# Fitting a helical minibinder to a greasy surface

How does a small protein grip a surface made largely of leucine, isoleucine, methionine and aromatic rings? Such side chains offer few hydrogen bonds to steer a partner, so shape must do much of the work. That is the problem posed by this site on 3-demethoxyubiquinol 3-hydroxylase from Gammaproteobacteria.

Target sequence: MTPMRNWLDKGIIQFDKLLRVLVPVWPKQSQEDNPAQSLPTTHLNSFEKHQSAAMMRVNLAGEVAAQGLYRGQMLLARKKDLKDYFLHAADEELSHYAWCYQRLKDLDARPSVFNPIWYCGAFMIGLVASMIGDKTSLGFVIATEEQVGQHLAGHLQLLPKDDLQSRAIVAKMYADELSHAEDAFVRGGQRLPREIQQMMHWTAQIMIQASRLI

Starting binder, 94 residues: DSLFLALILAFVYFQLDVLARYLVTQLIRRSSDGDSKKELRKIFKEYTEESKKIFQKAFKKVKKGGADKKDVDKAFKEMTKKFVEFIKKAKKKR

Structure prediction before any mutation:
């Protein structure tokens, strides 16, 4: 009897997760935790809908990238506790993805055409980070949190005031990302070299600009 | 130092080129009209020529040792501006 190869099973699981991100049919994860669910639907004019849609599309692309990063890190993480941490973080990001995706549909808008590139690129970064080491892998989490947190805070300033549903989603995502950064520091994450942080900054700016438009 | 600035500049240029090529490929696949496909290829070619000029100008300055982070940031903003213009033109033709 030949036991099933562990890394092959991990590869199959990651391929299935990629399909769920790329296929518009949403995973079975419930919307019951969606902070927008209890809020009244307000009328947004055409300009407001377009602005909210652009920002939510960027947020969705960010969740796609975060999903890729955690999934890549999880495959080669050396300690079980760290693998469980990345798995839990990845599952939480699926909730954020679900909220952003539903909101985008409600705004009559579509996800970024670039999402497959964001996922695959982030997945490869996660794999490389894990090959280097657990402290470096956690360092990418910290750096990603700083980029995402700054962007989400900016969206809270720019979202239409009447878009209560989008604002609630972004506020909850922001709080969750701060918790992730704190957890990564506690687990011994090392800040990445300034040069790598600058490259991550430039990449994030490109992703934002591209995803905002299409 | 100038090696790092050159690497960032090349990294930004490469990322934008990959994204532009991916987008035009997806839009050409979706197009049923030969004239639209020709126009999309024209728009992409114009973008790559403009983006390459911006990259080459900035890269030469870095190689001569007269460039700093502000010069790389300026080149990034110029290349991104052309990329945004490319996306907007390509969207009108889909």
């Amino acid at each position: 009897m030949t036991p099933m190869r562990n890394w092959l099973d991990k590869g199959i699981i990651q391929f299935d997760k990629l399909l769920r991100v790329l296929v518009p049919v949403w995973p079975k994860q419930s919307q019951e935790d969606n902070p927008a669910q209890s809020l009244p639907t307000t009328h947004l004019n055409s300009f407001e809908k377009h602005q909210s849609a652009a920002m939510m599309r960027v947020n969705l692309a960010g969740e796609v990238a975060a999903q890729g990063l955690y999934r890549g890190q999880m495959l080669l993480a050396r300690k079980k506790d760290l693998k469980d941490y990345f798995l839990h973080a990845a599952d939480e990001e699926l909730s954020h993805y679900a909220w952003c995706y539903q909101r985008l549909k409600d705004l009559d808008a579509r996800p970024s055409v670039f999402n497959p590139i964001w996922y695959c690129g982030a997945f490869m970064i996660g794999l490389v980070a894990s090959m280097i080491g657990d402290k470096t892998s956690l360092g990418f989490v910290i750096a990603t949190e700083e980029q995402v947190g700054q962007h989400l805070a900016g969206h809270l300033q720019l979202l239409p005031k009447d878009d209560l549903q989008s604002r609630a989603i972004v506020a909850k995502m922001y709080a969750d990302e701060l918790s992730h950064a704190e957890d990564a520091f506690v687990r011994g994450g090392q800040r990445l070299p300034r040069e790598i942080q600058q490259m991550m900054h430039w990449t994030a700016q490109i992703m934002i600009q591209a995803s905002r438009l299409i | 130092d100038s090696l790092f600035l050159a690497l960032i500049l090349a990294f930004v240029y490469f990322q934008l080129d990959v994204l532009a090529r991916y987008l035009v490929t997806q839009l050409i696949r979706r197009s049923s009209d030969g004239d639209s496909k020709k126009e999309l290829r024209k728009i992409f070619k114009e973008y790559t020529e403009e983006s390459k000029k911006i990259f080459q100008k900035a890269f030469k300055k870095v190689k001569k040792g007269g460039a700093d982070k502000k010069d790389v940031d300026k080149a990034f903003k110029e290349m991104t501006k052309k990329f945004v213009e490319f996306i907007k033109k390509a969207k009108k033709k889909r």

The binder meets the target with its first and third helices. Each step tests substitutions in the reference, the best design so far. All structures and outcomes here are model predictions, plausible but unconfirmed by experiment.

## 1. What does R29→A do?

Predicted binding is about the same. R29, in helix 1, has no steady partner, while alanine rests against the target's I13. Binder Y22 also reaches the target's I12 and D16, and binder T25 reaches I13. These additions bring no clear benefit, and the starting design remains the reference.

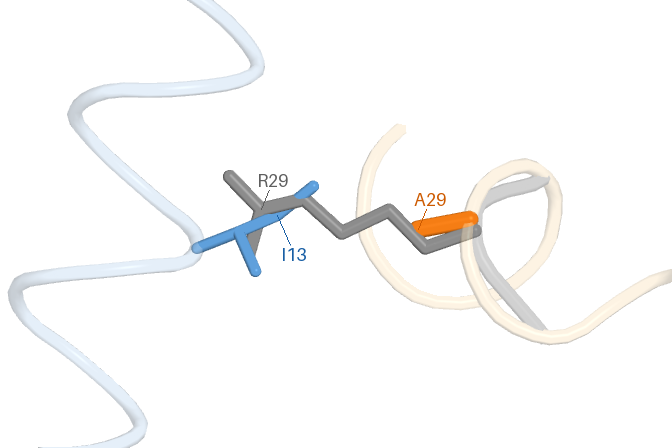
R29→A beside target I13, with the old binder laid onto the new pose, the old side chain gray, the new one orange and the target's residues blue. In every panel, a dashed line is a polar contact in that particular model; some don't hold up in repeat predictions, and the text doesn't count them.

## 2. How does L19→K fare?

It is predicted to destabilize the complex. Leucine sits in helix 1 against the target's F114, I117 and W118. Lysine keeps W118 and reaches I206 but loses F114 and I117. Placing a charge among these nonpolar groups is probably costly, so L19 stays.

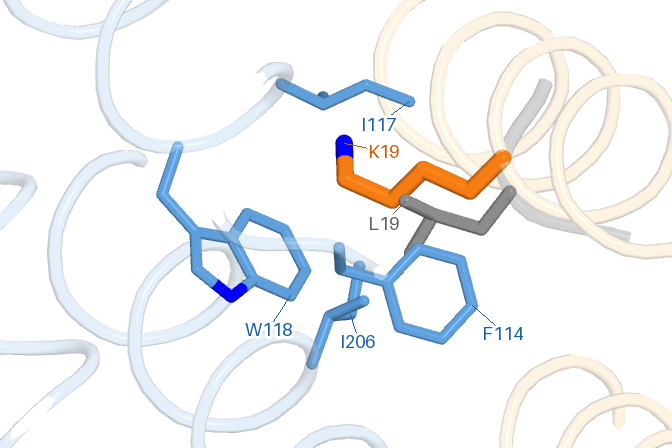
L19→K with target F114, I117, W118 and I206.

## 3. What comes of F4→H + D73→L?

This variant is expected to be a far weaker binder. In the reference, F4 in helix 1 lies against the target's E195 and Q198, and D73 in helix 3 touches its W202. The variant has no reliable placement on the target, so its contacts cannot be read. Either substitution could be responsible, and both are dropped.

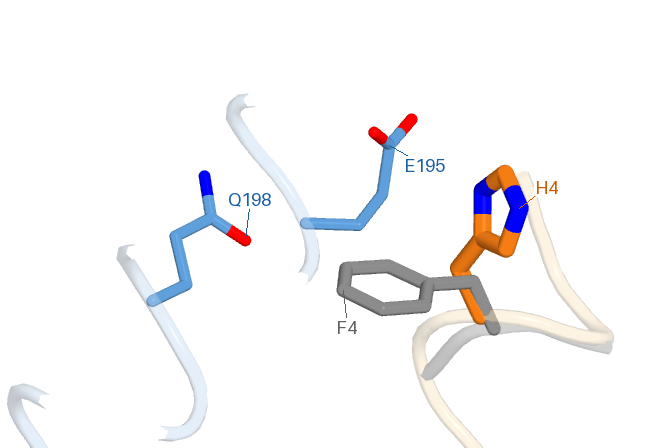
F4→H near target E195 and Q198, with the variant laid onto the earlier design's pose.

## 4. What happens with V18→F?

Predicted binding is stronger. Valine, in helix 1, makes no lasting contact, whereas phenylalanine reaches the target's F15 and I117. Binder R21 also settles against the target's L8 and I12 and forms a salt bridge with its D9. The larger ring seems to bridge a gap and extend the interface. This design becomes the reference.

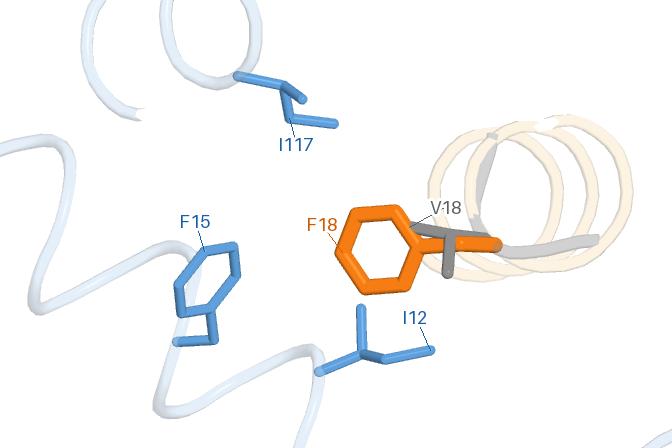
V18→F with target I12, F15 and I117, the old binder laid onto the new pose.

## 5. How does K91→L compare?

It underperforms in silico. K91, in helix 3, lies against the target's I214 and donates a hydrogen bond to the backbone of its L213. Leucine still touches I214 but cannot make that bond, and binder I87 loses its own contact with I214. Even a greasy site has polar backbone atoms, and pairing with them probably matters here. K91 stays.

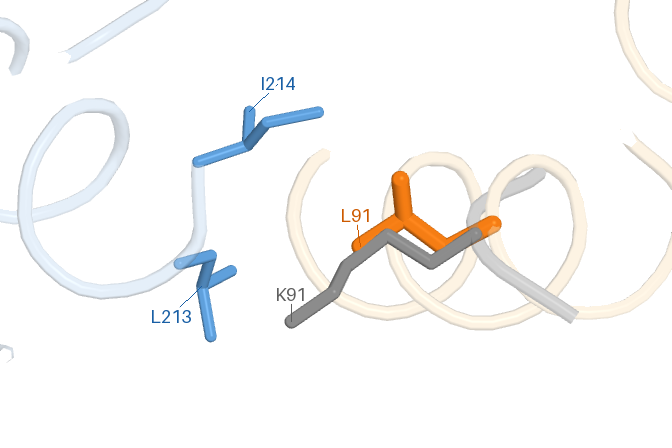
K91→L with target L213 and I214.

## 6. Where does D73→Y lead?

It is predicted to destabilize the complex severely. Aspartate touches the target's W202, and tyrosine might seem a natural partner for that ring, yet no dependable pose emerges. Both this variant and the leucine variant of step 3 put a larger, uncharged group here, so bulk or loss of the acid may be the trouble. D73 is retained.

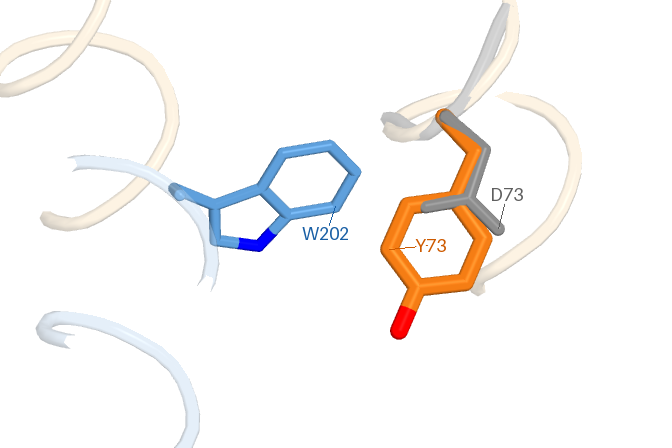
D73→Y near target W202, with the variant laid onto the earlier design's pose.

## 7. What is the effect of I87→F?

Predicted binding is much weaker. Isoleucine, in helix 3, nestles against the target's L213 and I214. With phenylalanine the binder's position becomes uncertain, so no new contacts can be trusted. A rigid ring may not fit a space that suits a branched aliphatic group. The reference keeps I87.

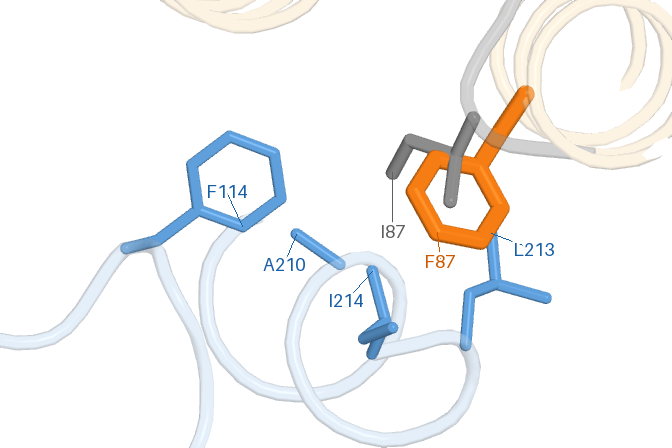
I87→F with target F114, A210, L213 and I214.

## 8. What follows from I8→L?

The variant outperforms the reference in silico. Isoleucine in helix 1 touches only the target's W202, while leucine also reaches Q198 and M199. Binder I87 gains the target's A210 and binder K91 gains side-chain contact with L213, although D73 slips away from W202. Leucine is the same size but branches farther from the backbone, which probably improves the fit and also suits a helix. This is the new reference.

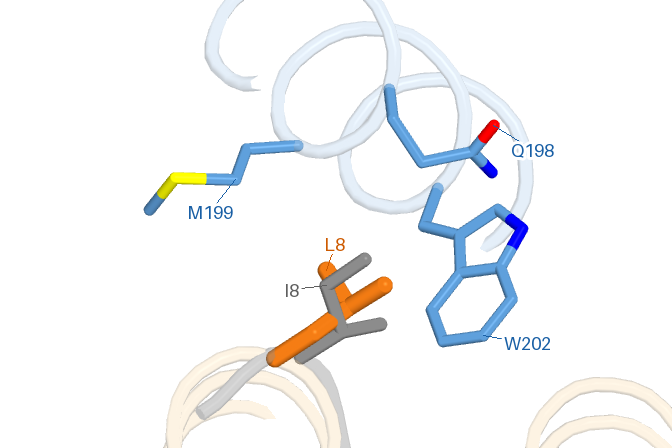
I8→L with target Q198, M199 and W202.

## 9. What does D68→S bring?

The design is expected to bind about as well as before. Position 68 lies in a binder loop, where neither residue steadily touches the target. Elsewhere, binder K88 meets the target's L213 without evident gain. The substitution is not kept.

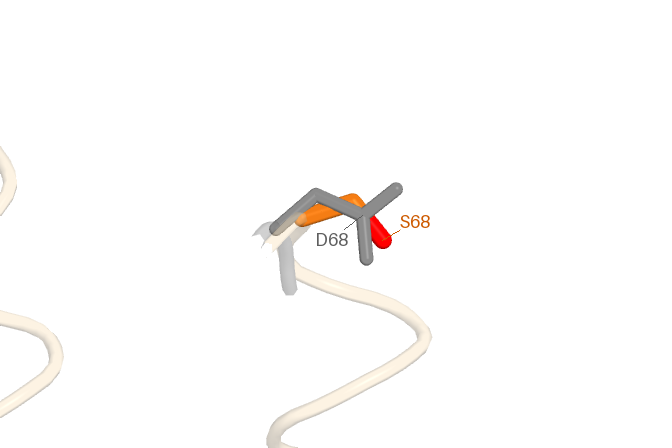
D68→S, with no target residue close enough to be drawn.

## 10. How does the complex respond to T25→A?

Its predicted stability hardly changes. Threonine, in helix 1, rests on the target's I12 and I13, which the smaller alanine only grazes. Meanwhile binder K88 replaces K91 in packing against the target's L213. The threonine contacts appear to contribute little, but with nothing gained, T25 stays.

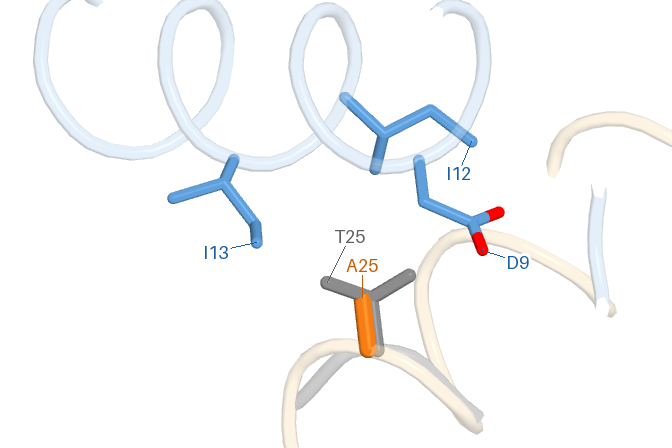
T25→A with target D9, I12 and I13.

## 11. What about R29→A + S32→D?

The pair performs on a par with the reference in silico. R29 now has a salt bridge to the target's D16, which alanine trades for contact with I13. Position 32, in a loop, has no steady partner either way. Binder Y22 gains a hydrogen bond to the backbone of the target's V113, while binder F18 loses the target's F15. The salt bridge may be dispensable, or the changes may offset each other. Neither substitution is carried forward.

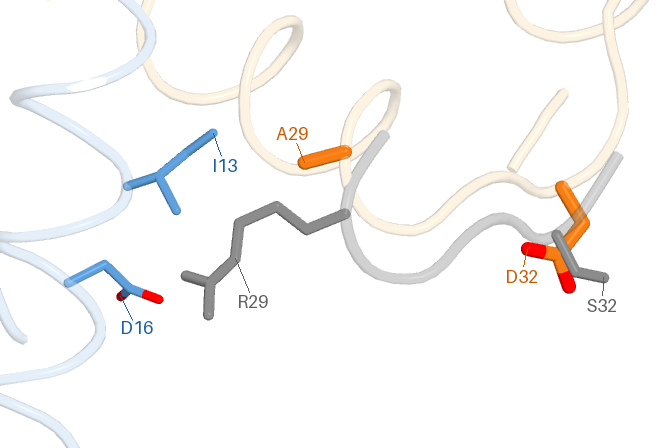
R29→A + S32→D with target I13 and D16.

## 12. What results from A10→K + F76→I?

Together they are predicted to stabilize the complex. Position 10, in helix 1, has no steady target contact before or after. In helix 3, F76 spans the target's W202, Q205 and I206, whereas isoleucine touches only W202. Binder D73 and K77 now also meet W202, and K88 meets the target's L213.

The smaller side chain may let helix 3 settle better, or the lysine may act indirectly. Neither is tested alone, so the credit is shared, and both enter the reference.

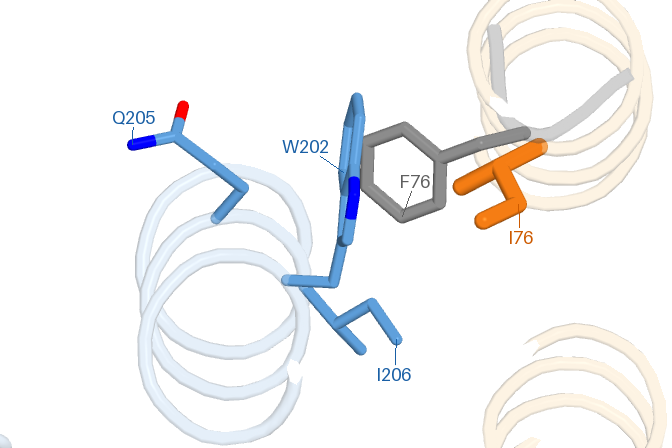
F76→I with target W202, Q205 and I206.

## 13. How does K88→W perform?

Predicted binding is essentially unchanged. Lysine in helix 3 touches the target's L213, and tryptophan does the same. The large ring finds no further partner, which may explain why it adds nothing. K88 stays.

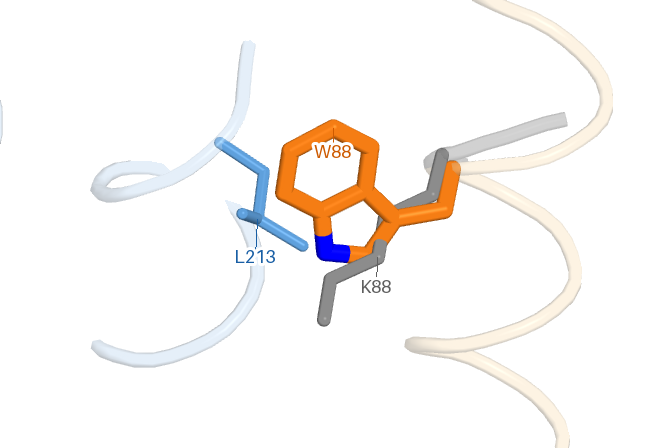
K88→W with target L213.

## 14. And K88→Q?

This variant is expected to be a comparable binder. Glutamine, like lysine, lies against the target's L213. Charged, aromatic and neutral polar residues all serve here, suggesting a tolerant position at the edge of the interface. The reference is unchanged.

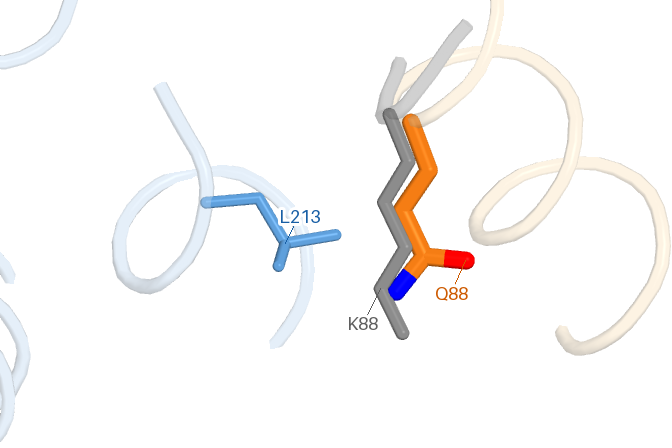
K88→Q with target L213.

## 15. What does D73→E change?

It roughly matches the reference in silico. Glutamate keeps both the negative charge and the contact with the target's W202. Compared with the leucine and tyrosine variants, tested in earlier references, this hints that an acid suits the position, though touching a tryptophan does not explain why. D73 stays.

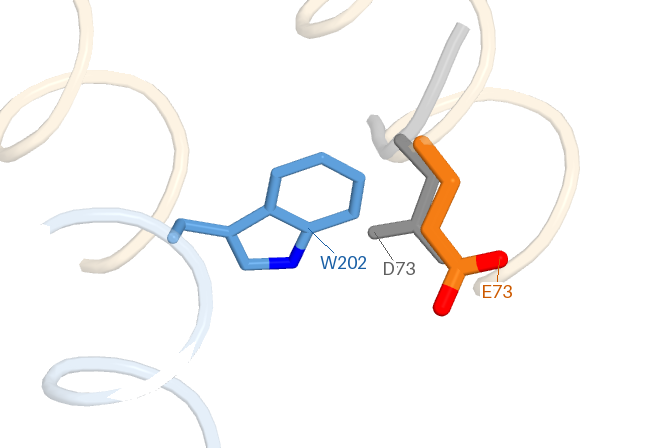
D73→E with target W202.

## What does this target want from a binder?

The best design comes from step 12 and carries I8→L + A10→K + V18→F + F76→I. Its modelled interface is confident, and its predicted binding is far stronger than that of the starting design.

Final binder: DSLFLALLLKFVYFQLDFLARYLVTQLIRRSSDGDSKKELRKIFKEYTEESKKIFQKAFKKVKKGGADKKDVDKAIKEMTKKFVEFIKKAKKKR

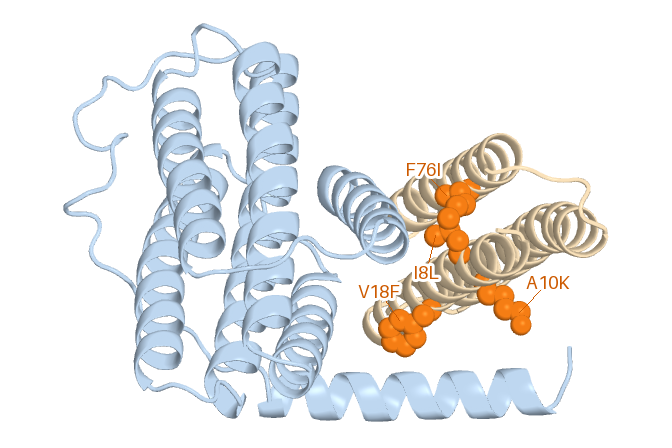
The whole final complex, with the target pale blue, the binder pale orange and side chains that differ from the start as orange spheres.

The predictions favor a nonpolar face on helix 1: leucine at 8 against the target's M199 and W202, phenylalanine at 18 against its F15 and I117, and leucine at 19 against its F114, I117 and W118. On helix 3 they favor isoleucine at 87 against the target's A210, L213 and I214, and isoleucine at 76 beside its W202, at least when paired with binder K10.

Polar groups appear useful where they have partners, most clearly binder K91, which bonds to the backbone of the target's L213. Binder Q15 also bonds to the target's T203, and R21 pairs with its D9, though neither is tested by substitution. Binder positions 25, 29, 32, 68 and 88 tolerate the changes tried.

The predictions argue against a charge at binder position 19, a ring at 87, losing the hydrogen-bond donor at 91, and replacing the acid at 73 with a bulky uncharged residue. On this surface they favor nonpolar side chains whose shape fits the space available.